Scientist: Which surface of the target, a DUF2199 domain-containing protein from Pseudomonas, does this 63-residue minibinder cover?

Target: MMCSQCGKDHADDLGELAFRRPDALFALSAEERESKVRESNDWCVIAGERFFLRALLPLAVAQLDDSYCIGIWVELQPRDFERVCELWSDEQQAAEPPFAVRLANSIANLPETVGLEGLLQLSGPTSRPSVTLTASSHPLAMEQANGISLHRAHEYSVVFA

Starting binder: MEKKLEIILKNKDGEALRKFPLTVKPEEAEAVYKEFIKLIKENGYSIIVKTENGREIEISLYR

Predicted starting complex, target first:
Amino acid sequence: MMCSQCGKDHADDLGELAFRRPDALFALSAEERESKVRESNDWCVIAGERFFLRALLPLAVAQLDDSYCIGIWVELQPRDFERVCELWSDEQQAAEPPFAVRLANSIANLPETVGLEGLLQLSGPTSRPSVTLTASSHPLAMEQANGISLHRAHEYSVVFA
Amino acid sequence: MEKKLEIILKNKDGEALRKFPLTVKPEEAEAVYKEFIKLIKENGYSIIVKTENGREIEISLYR
């Protein structure tokens, strides 16, 4: 499918990007990471004080009738993190009301995304939770609310740009 | 502005095959991306891109 904006074929070139760690870890020395950080593939706790979960940020792509999902980390309040842990294997976890969260990764070529507010919805014990950003003028929040073009999904894919 | 990256190439079983530095100029970004996505598609590989400050970004096929 040729992109009408740039004349390139983007359909076969999409790669979904996923951040492997929350950005808060980059400020820590190796000693601090060893002594203060507890982590798994899906969660991260710094100093028993800051709590992060791995989530998905879906961006609807009309040309695909599907979503381009960015794998992104979110920060939760301590009590909400405890609640997520209580529900970790619960088959009914999706019935829990969403949790207030903040994004924990910067995304290249966007205004600062760390700290953007959203709601985290649990999606069942075998699925990553999804985040919906609170409505705002931030480009990422607008793109989530309105959907993106295939060309725009390709731009997210080109992590080297 | 150039990006100085470290690339970790993994096979479909999750084993690291290669780990190497890569410097990418802005005008090269599209071409470099296409080469990696081709490797992912043709071999079932995955890649992790590590930035100078330690951010790790994994790329997976959309479909």

Colleague: It covers the target strand from Gly15 to Phe19, the charged residues nearby, and the tail around Phe160. The binder's fourth strand pairs with that strand, while its helix and other strands surround the phenylalanine. All structures and outcomes here are predicted rather than measured, and real binding may differ.

Scientist: What happens when the binder takes Leu5 to Phe, Lys34 to Arg and Ser60 to Thr?

Colleague: Predicted affinity is higher, and this variant becomes the reference, the design that mutations build on and are compared with. Arg34, on the helix, gains a salt bridge to target Asp13. Phe5 offers target Phe160 an aromatic neighbour, and Thr60, a good strand former, keeps the backbone bond to target Glu16. Any of them could contribute.

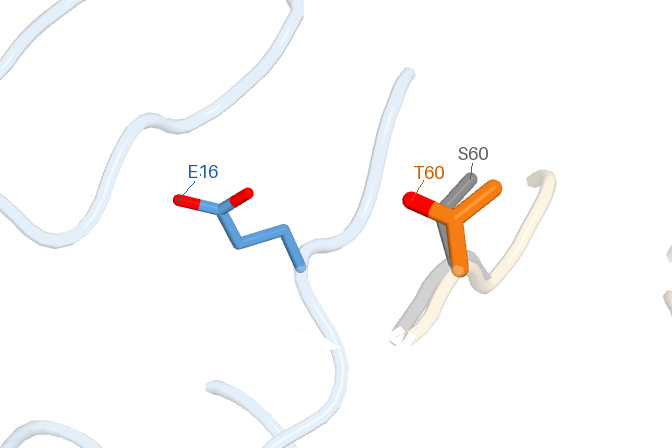
Ser60 to Thr beside target Glu16, with the old side chain gray, the new one orange and the target blue. Here and below, any dashes link polar atoms that lie close in one sampled model; a bond that most other predictions lack is treated as absent in the text.

Scientist: And Arg34 to Asp, Ile48 to Val and Ile57 to Leu?

Colleague: Predicted binding is stronger, so all three carry into the new reference. Position 34 switches partners from target Asp13 to Lys8, suggesting either charge can be accommodated. Val48 and Leu57 keep their predecessors' contacts, while binder Glu58 recovers a salt bridge to target Arg20 that the previous variant lacks.

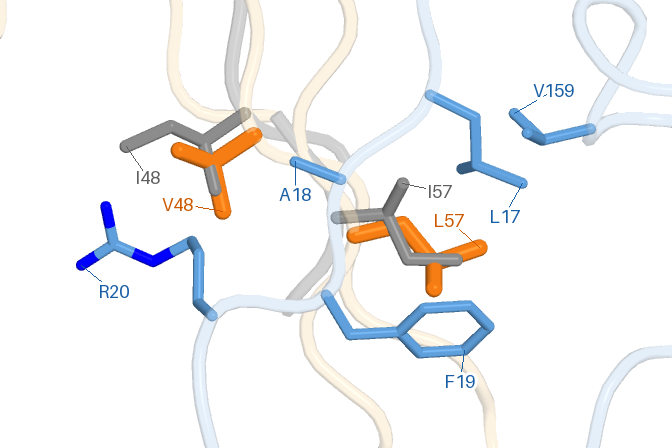
Ile57 to Leu and Ile48 to Val, near target Leu17, Phe19, Arg20 and Val159.

Scientist: What about Ala29 to Trp, Val48 to Trp and Leu61 to Phe?

Colleague: Predicted affinity is much lower. Trp29 reaches target Val158 and Phe61 lies against target Asp13 to Gly15, but binder Ile7 and Val24 lose target Phe160. The added bulk may disturb that pocket.

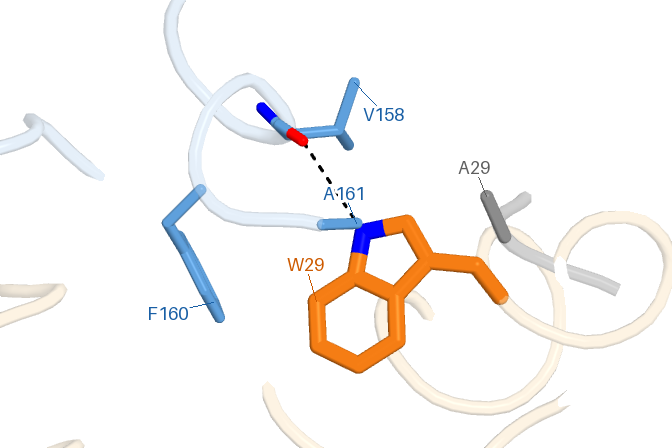
Ala29 to Trp, with target Val158, Phe160 and Ala161.

Scientist: Tyr33 to Val, Leu57 to Glu and Glu58 to Ile?

Colleague: Predicted binding is far weaker, with no reliable placement of the binder. Valine cannot reproduce Tyr33's hydrogen bonds to the backbone of target Asp13 and Gly15, and Glu57 brings charge to a hydrophobic patch. Both are plausible causes.

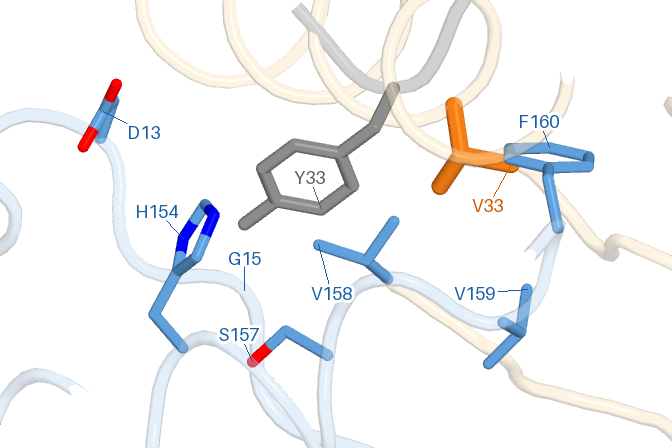
Tyr33 to Val, laid onto the reference pose near target Asp13, Gly15 and Phe160.

Scientist: How do Val32 to Thr, Val48 to Ile and Thr60 to Ile fare?

Colleague: They lower predicted affinity. Ile60 adds contact with target Ala18, but binder Ile59 loses target Leu17 and Ser157. Thr32 still meets target Phe160, where its hydroxyl may be less welcome than valine's methyl.

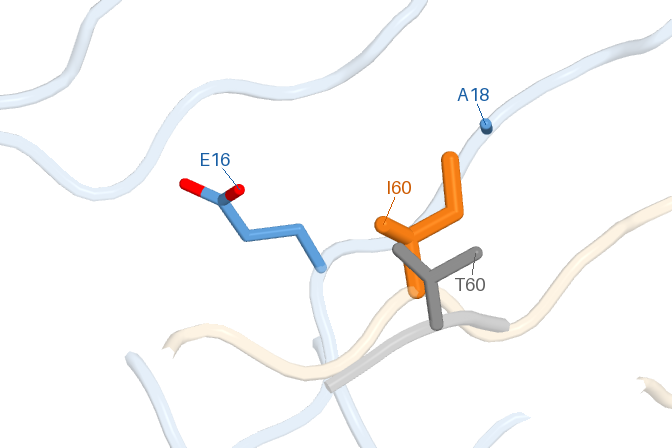
Thr60 to Ile, with target Glu16 and Ala18.

Scientist: Take Phe5 to Lys, Tyr33 to Lys and Arg55 to Glu.

Colleague: Predicted binding is much weaker, and the complex is uncertain. Two rings that touched target Phe160 give way to charges, and Glu55 would probably repel target Asp23, the arginine's former partner.

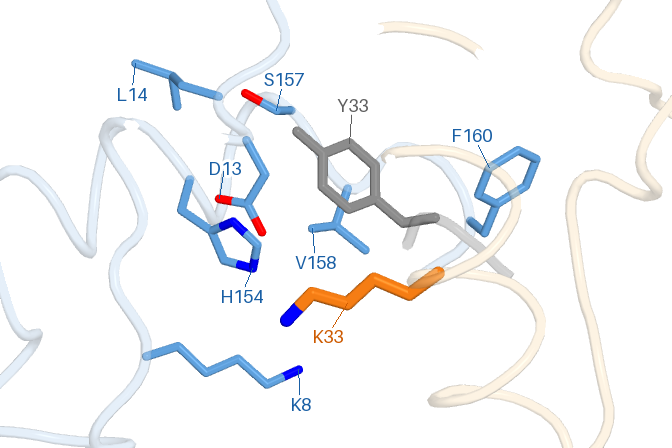
Tyr33 to Lys, overlaid on the reference pose beside target Asp13, His154 and Phe160.

Scientist: What of Val32 to Ile, Arg55 to Lys and Leu57 to Tyr?

Colleague: This variant has lower predicted affinity. Lys55 keeps the bridge to target Asp23 and adds hydrogen bonds to target Ser106. Ile32 and Tyr57 retain the same neighbours, so crowding is possible, but the contacts give no clear explanation.

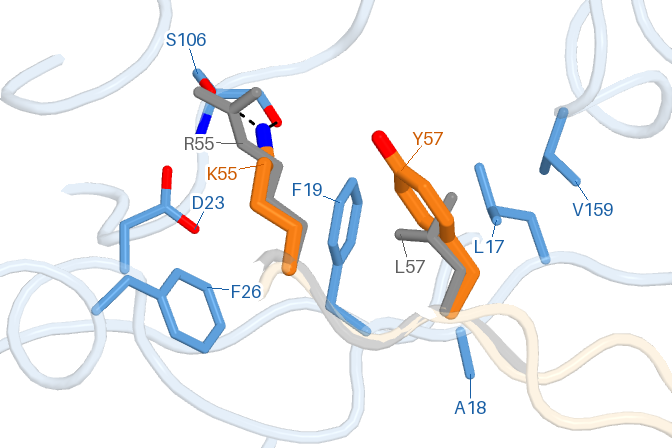
Leu57 to Tyr and Arg55 to Lys, near target Leu17, Phe19, Asp23 and Ser106.

Scientist: Ile37 to Ser, Arg55 to Ile and Arg63 to His?

Colleague: Predicted affinity falls sharply. Positions 55 and 63 lose their salt bridges to target Asp23 and Asp66, respectively, and the small Ser37 hardly reaches target Asp13. Ile55's new contact with target Phe19 apparently cannot compensate.

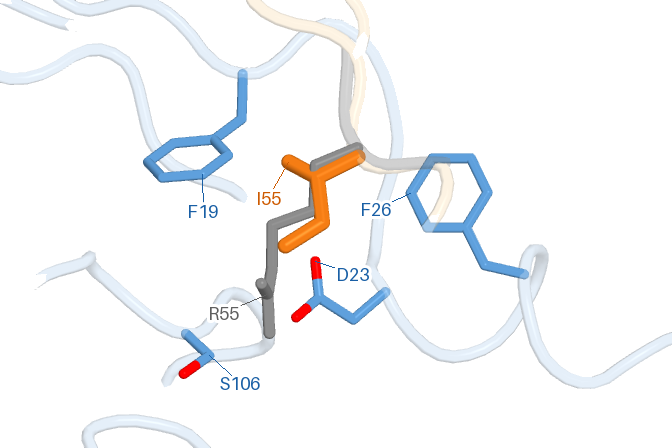
Arg55 to Ile, with target Phe19, Asp23 and Phe26.

Scientist: And Ile37 to Pro, Asn53 to Val and Glu58 to Val?

Colleague: Much weaker binding is predicted. Val58 keeps the backbone bond to target Ala18 but cannot pair with the charge of target Arg20. Pro37 still touches target Asp13, though proline may strain the helix. Position 53 stays peripheral.

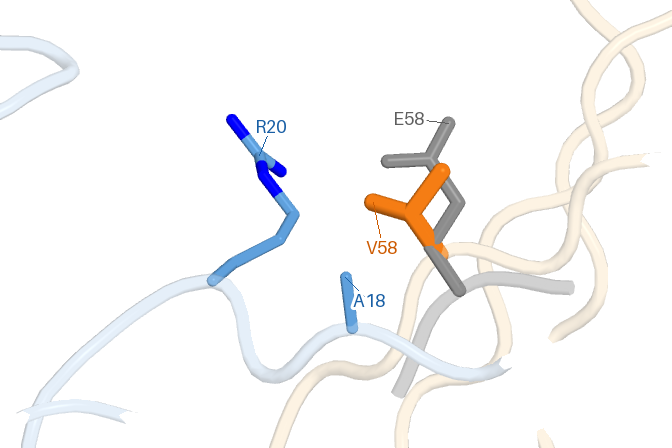
Glu58 to Val, with target Ala18 and Arg20.

Scientist: What follows from Leu22 to Lys, Tyr33 to Asp and Leu57 to Pro?

Colleague: Far lower predicted affinity, without a dependable binding arrangement. Asp33 would put a short acid where a ring rested on target Val158 and Phe160, and Pro57 probably distorts the pairing strand.

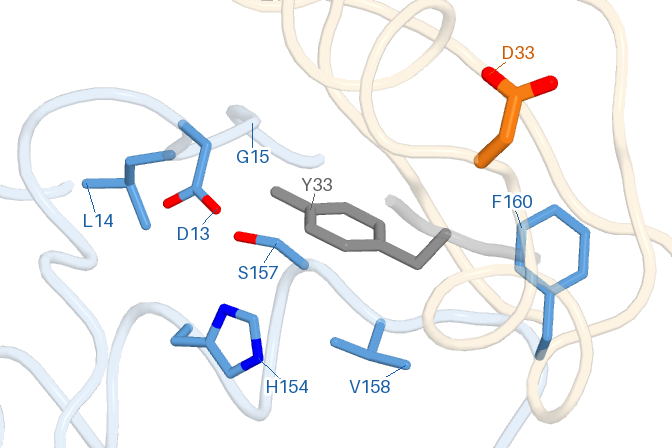
Tyr33 to Asp, superimposed on the reference pose near target Asp13, Val158 and Phe160.

Scientist: Consider Ala29 to Tyr, Arg55 to Ser and Arg63 to Tyr.

Colleague: Predicted binding weakens greatly. The salt bridges to target Asp23 and Asp66 disappear. As with tryptophan at 29, binder Ile7 and Val24 lose target Phe160, suggesting little room for a large ring there.

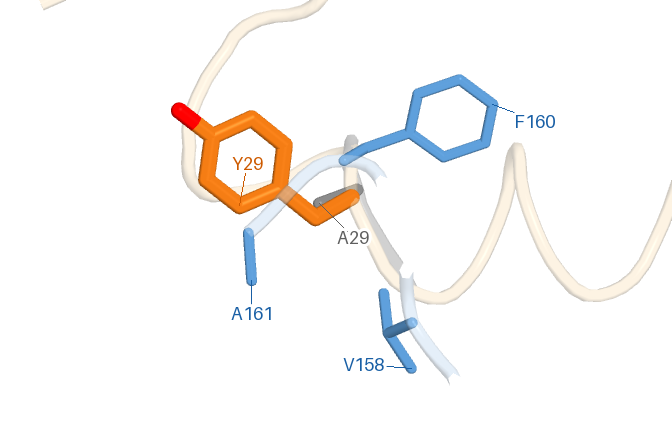
Ala29 to Tyr, with target Val158, Phe160 and Ala161.

Scientist: Val24 to Tyr, Glu56 to Gln and Glu58 to Leu?

Colleague: Predicted affinity is far lower, and the binder's placement is unresolved. Both glutamates paired with target Arg20, and Glu56 also with target Arg21, which neutral replacements cannot match. Tyr24 may also crowd target Phe160.

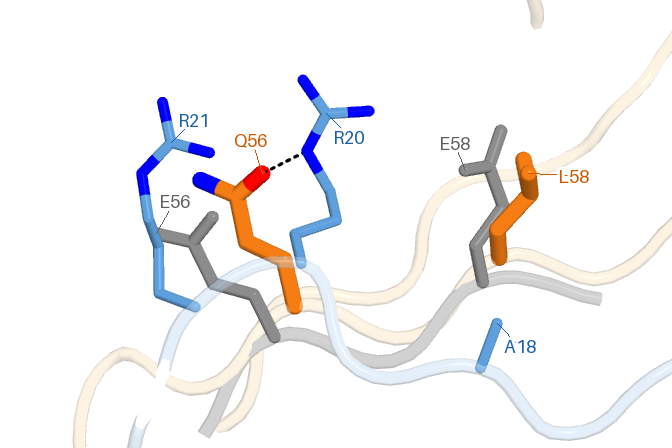
Glu56 to Gln and Glu58 to Leu, with target Ala18, Arg20 and Arg21.

Scientist: How about Ile8 to Thr, Arg55 to Lys and Tyr62 to His?

Colleague: Predicted binding is about the same, so the reference stays. Lys55 preserves the bridge to target Asp23. His62, in the terminal loop, loses target Leu64, Asp66 and Tyr68 but keeps hydrogen bonds to the backbone of target Leu14 and Ser67. Position 8 makes no lasting contact either way.

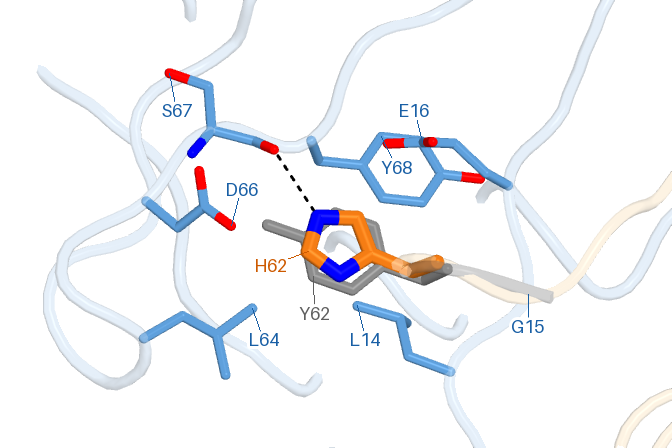
Tyr62 to His, near target Leu14, Asp66 and Ser67.

Scientist: And Lys3 to Phe, Phe5 to Ile and Arg63 to His?

Colleague: These give much lower predicted affinity. Phe3 trades a hydrogen bond to target Ala161 for packing, and His63 lets go of target Asp66. Ile5 still touches target Phe160, but binder Ile7 and Val24 no longer do, so the pocket may loosen.

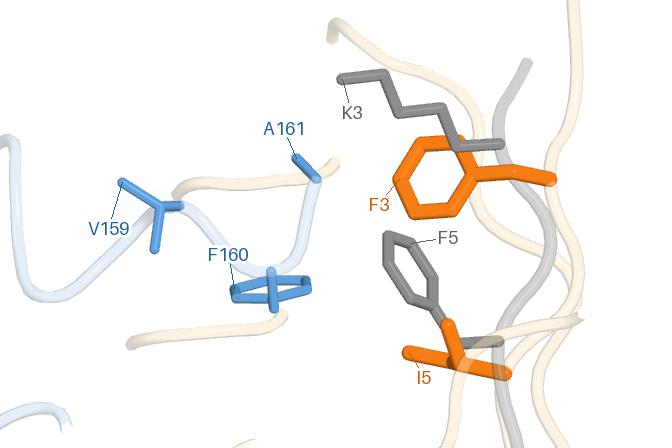
Lys3 to Phe and Phe5 to Ile, with target Val159, Phe160 and Ala161.

Scientist: What do Glu30 to Asn, Tyr33 to His and Val48 to Asp do?

Colleague: They weaken predicted binding substantially. Asn30 loses the hydrogen bond to target His154, and the smaller ring at 33 misses target Gly15, His154 and Phe160. Asp48 bridges to target Arg20 while binder Glu58 stops doing so, perhaps leaving no net gain.

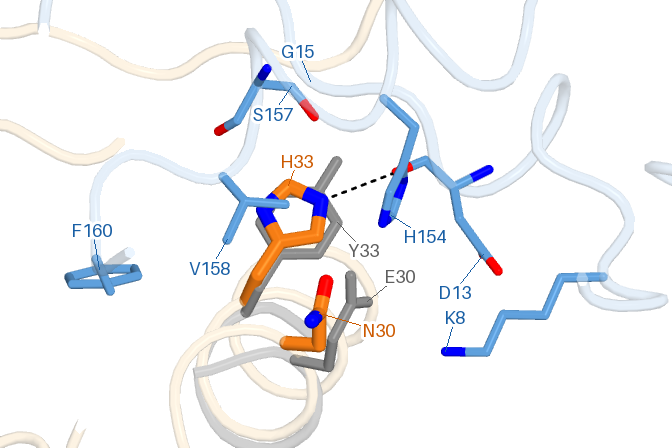
Tyr33 to His and Glu30 to Asn, near target Asp13, His154 and Phe160.

Scientist: Glu58 to Val, Tyr62 to Thr and Arg63 to Lys?

Colleague: Predicted affinity drops steeply. The bridges from 58 to target Arg20 and from 63 to target Asp66 are gone, and Thr62 covers less surface. Lys63 remains positive, so arginine's reach or shape may matter.

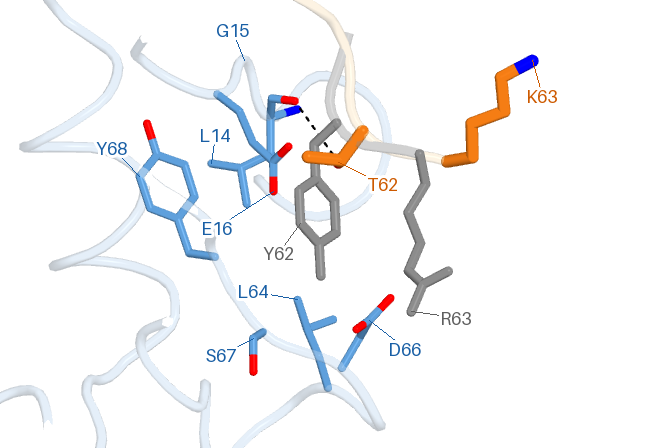
Tyr62 to Thr and Arg63 to Lys, near target Leu14, Glu16 and Asp66.

Scientist: Take Gly54 to Tyr, Ile59 to Val and Arg63 to Glu.

Colleague: Binding is predicted to be far weaker. Tyr54 settles against target Phe26, but the shorter Val59 exchanges target Leu17 and Ser157 for Gly15. Glu63 leaves target Asp66, plausibly through repulsion.

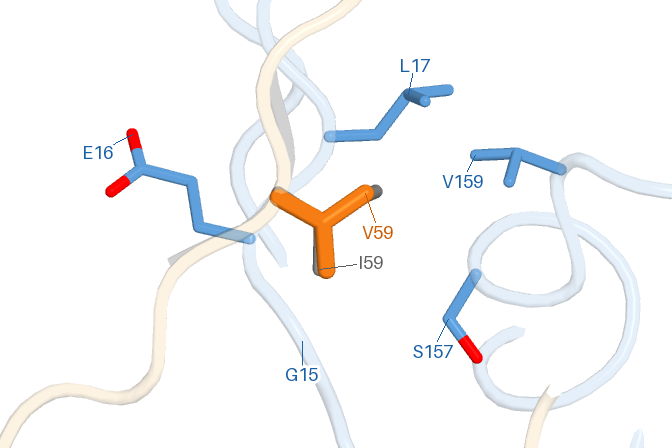
Ile59 to Val, near target Gly15, Leu17, Ser157 and Val159.

Scientist: What about Leu22 to Ile, Asn53 to Asp and Tyr62 to Arg?

Colleague: Predicted affinity is essentially unchanged, and the reference stands. Arg62 keeps the backbone bond to target Leu14 and forms a salt bridge with target Asp66, perhaps offsetting lost ring packing. Ile22 gains contact with target Phe160, while Asp53 only grazes target Phe26.

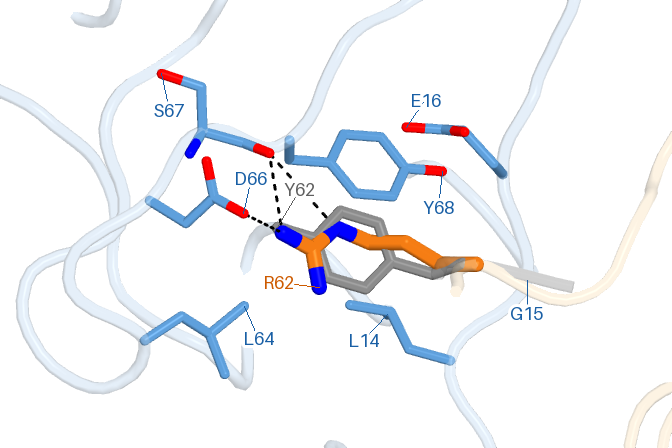
Tyr62 to Arg, near target Leu14, Glu16 and Asp66.

Scientist: And Lys3 to Arg, Asp34 to Glu and Glu58 to Met?

Colleague: Predicted binding is much weaker. Arg3 and Glu34 preserve their partners, whereas Met58 loses the salt bridge to target Arg20. That loss is the likeliest cause, though it is not isolated, and the first variant improves despite losing the same bridge.

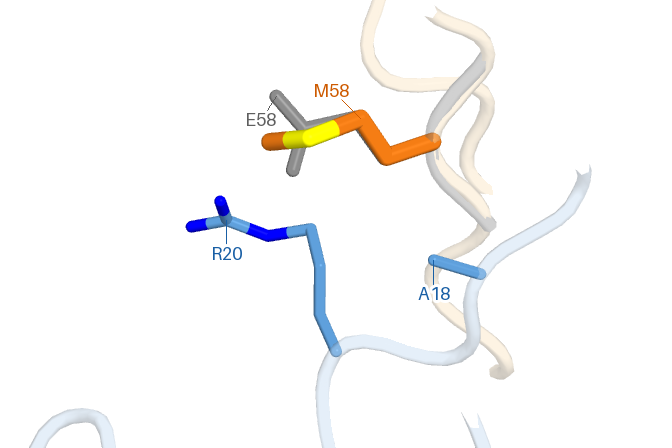
Glu58 to Met, with target Ala18 and Arg20.

Scientist: Which design is best overall?

Colleague: The second variant, with a confidently modelled interface and far higher predicted affinity than the start. Its net mutations are Leu5 to Phe, Lys34 to Asp, Ile48 to Val, Ile57 to Leu and Ser60 to Thr.

Final binder: MEKKFEIILKNKDGEALRKFPLTVKPEEAEAVYDEFIKLIKENGYSIVVKTENGRELEITLYR

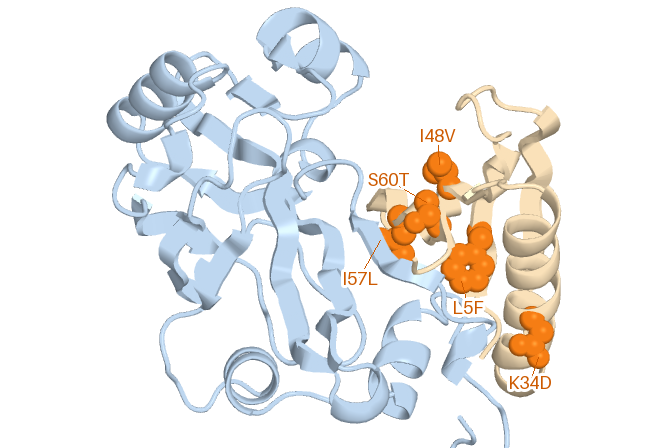
The final complex, with the target pale blue, the binder pale orange and side chains that differ from the start as orange spheres.

Scientist: So what does this target want from a binder?

Colleague: The mutations come in groups, so individual preferences are inferences. The predictions favor a strand that pairs with the target's backbone through binder positions 56, 58 and 60, with aliphatic Leu57 and Ile59 against target Leu17 and Val159. They also favor a hydrophobic pocket for target Phe160, lined by binder Phe5, Ile7, Val24, Val32, Phe36, Val49 and a small Ala29, with Tyr33 supplying both ring packing and hydrogen bonds.

Around that core, they favor matched charges: binder Glu56 and Glu58 for target Arg20, Asp34 for target Lys8, arginine or lysine at 55 for target Asp23, and arginine at 63 for target Asp66. Position 62 appears to accept tyrosine, histidine or arginine. They disfavor removing those salt bridges, charging or overfilling the hydrophobic sites, and putting proline in the helix or pairing strand.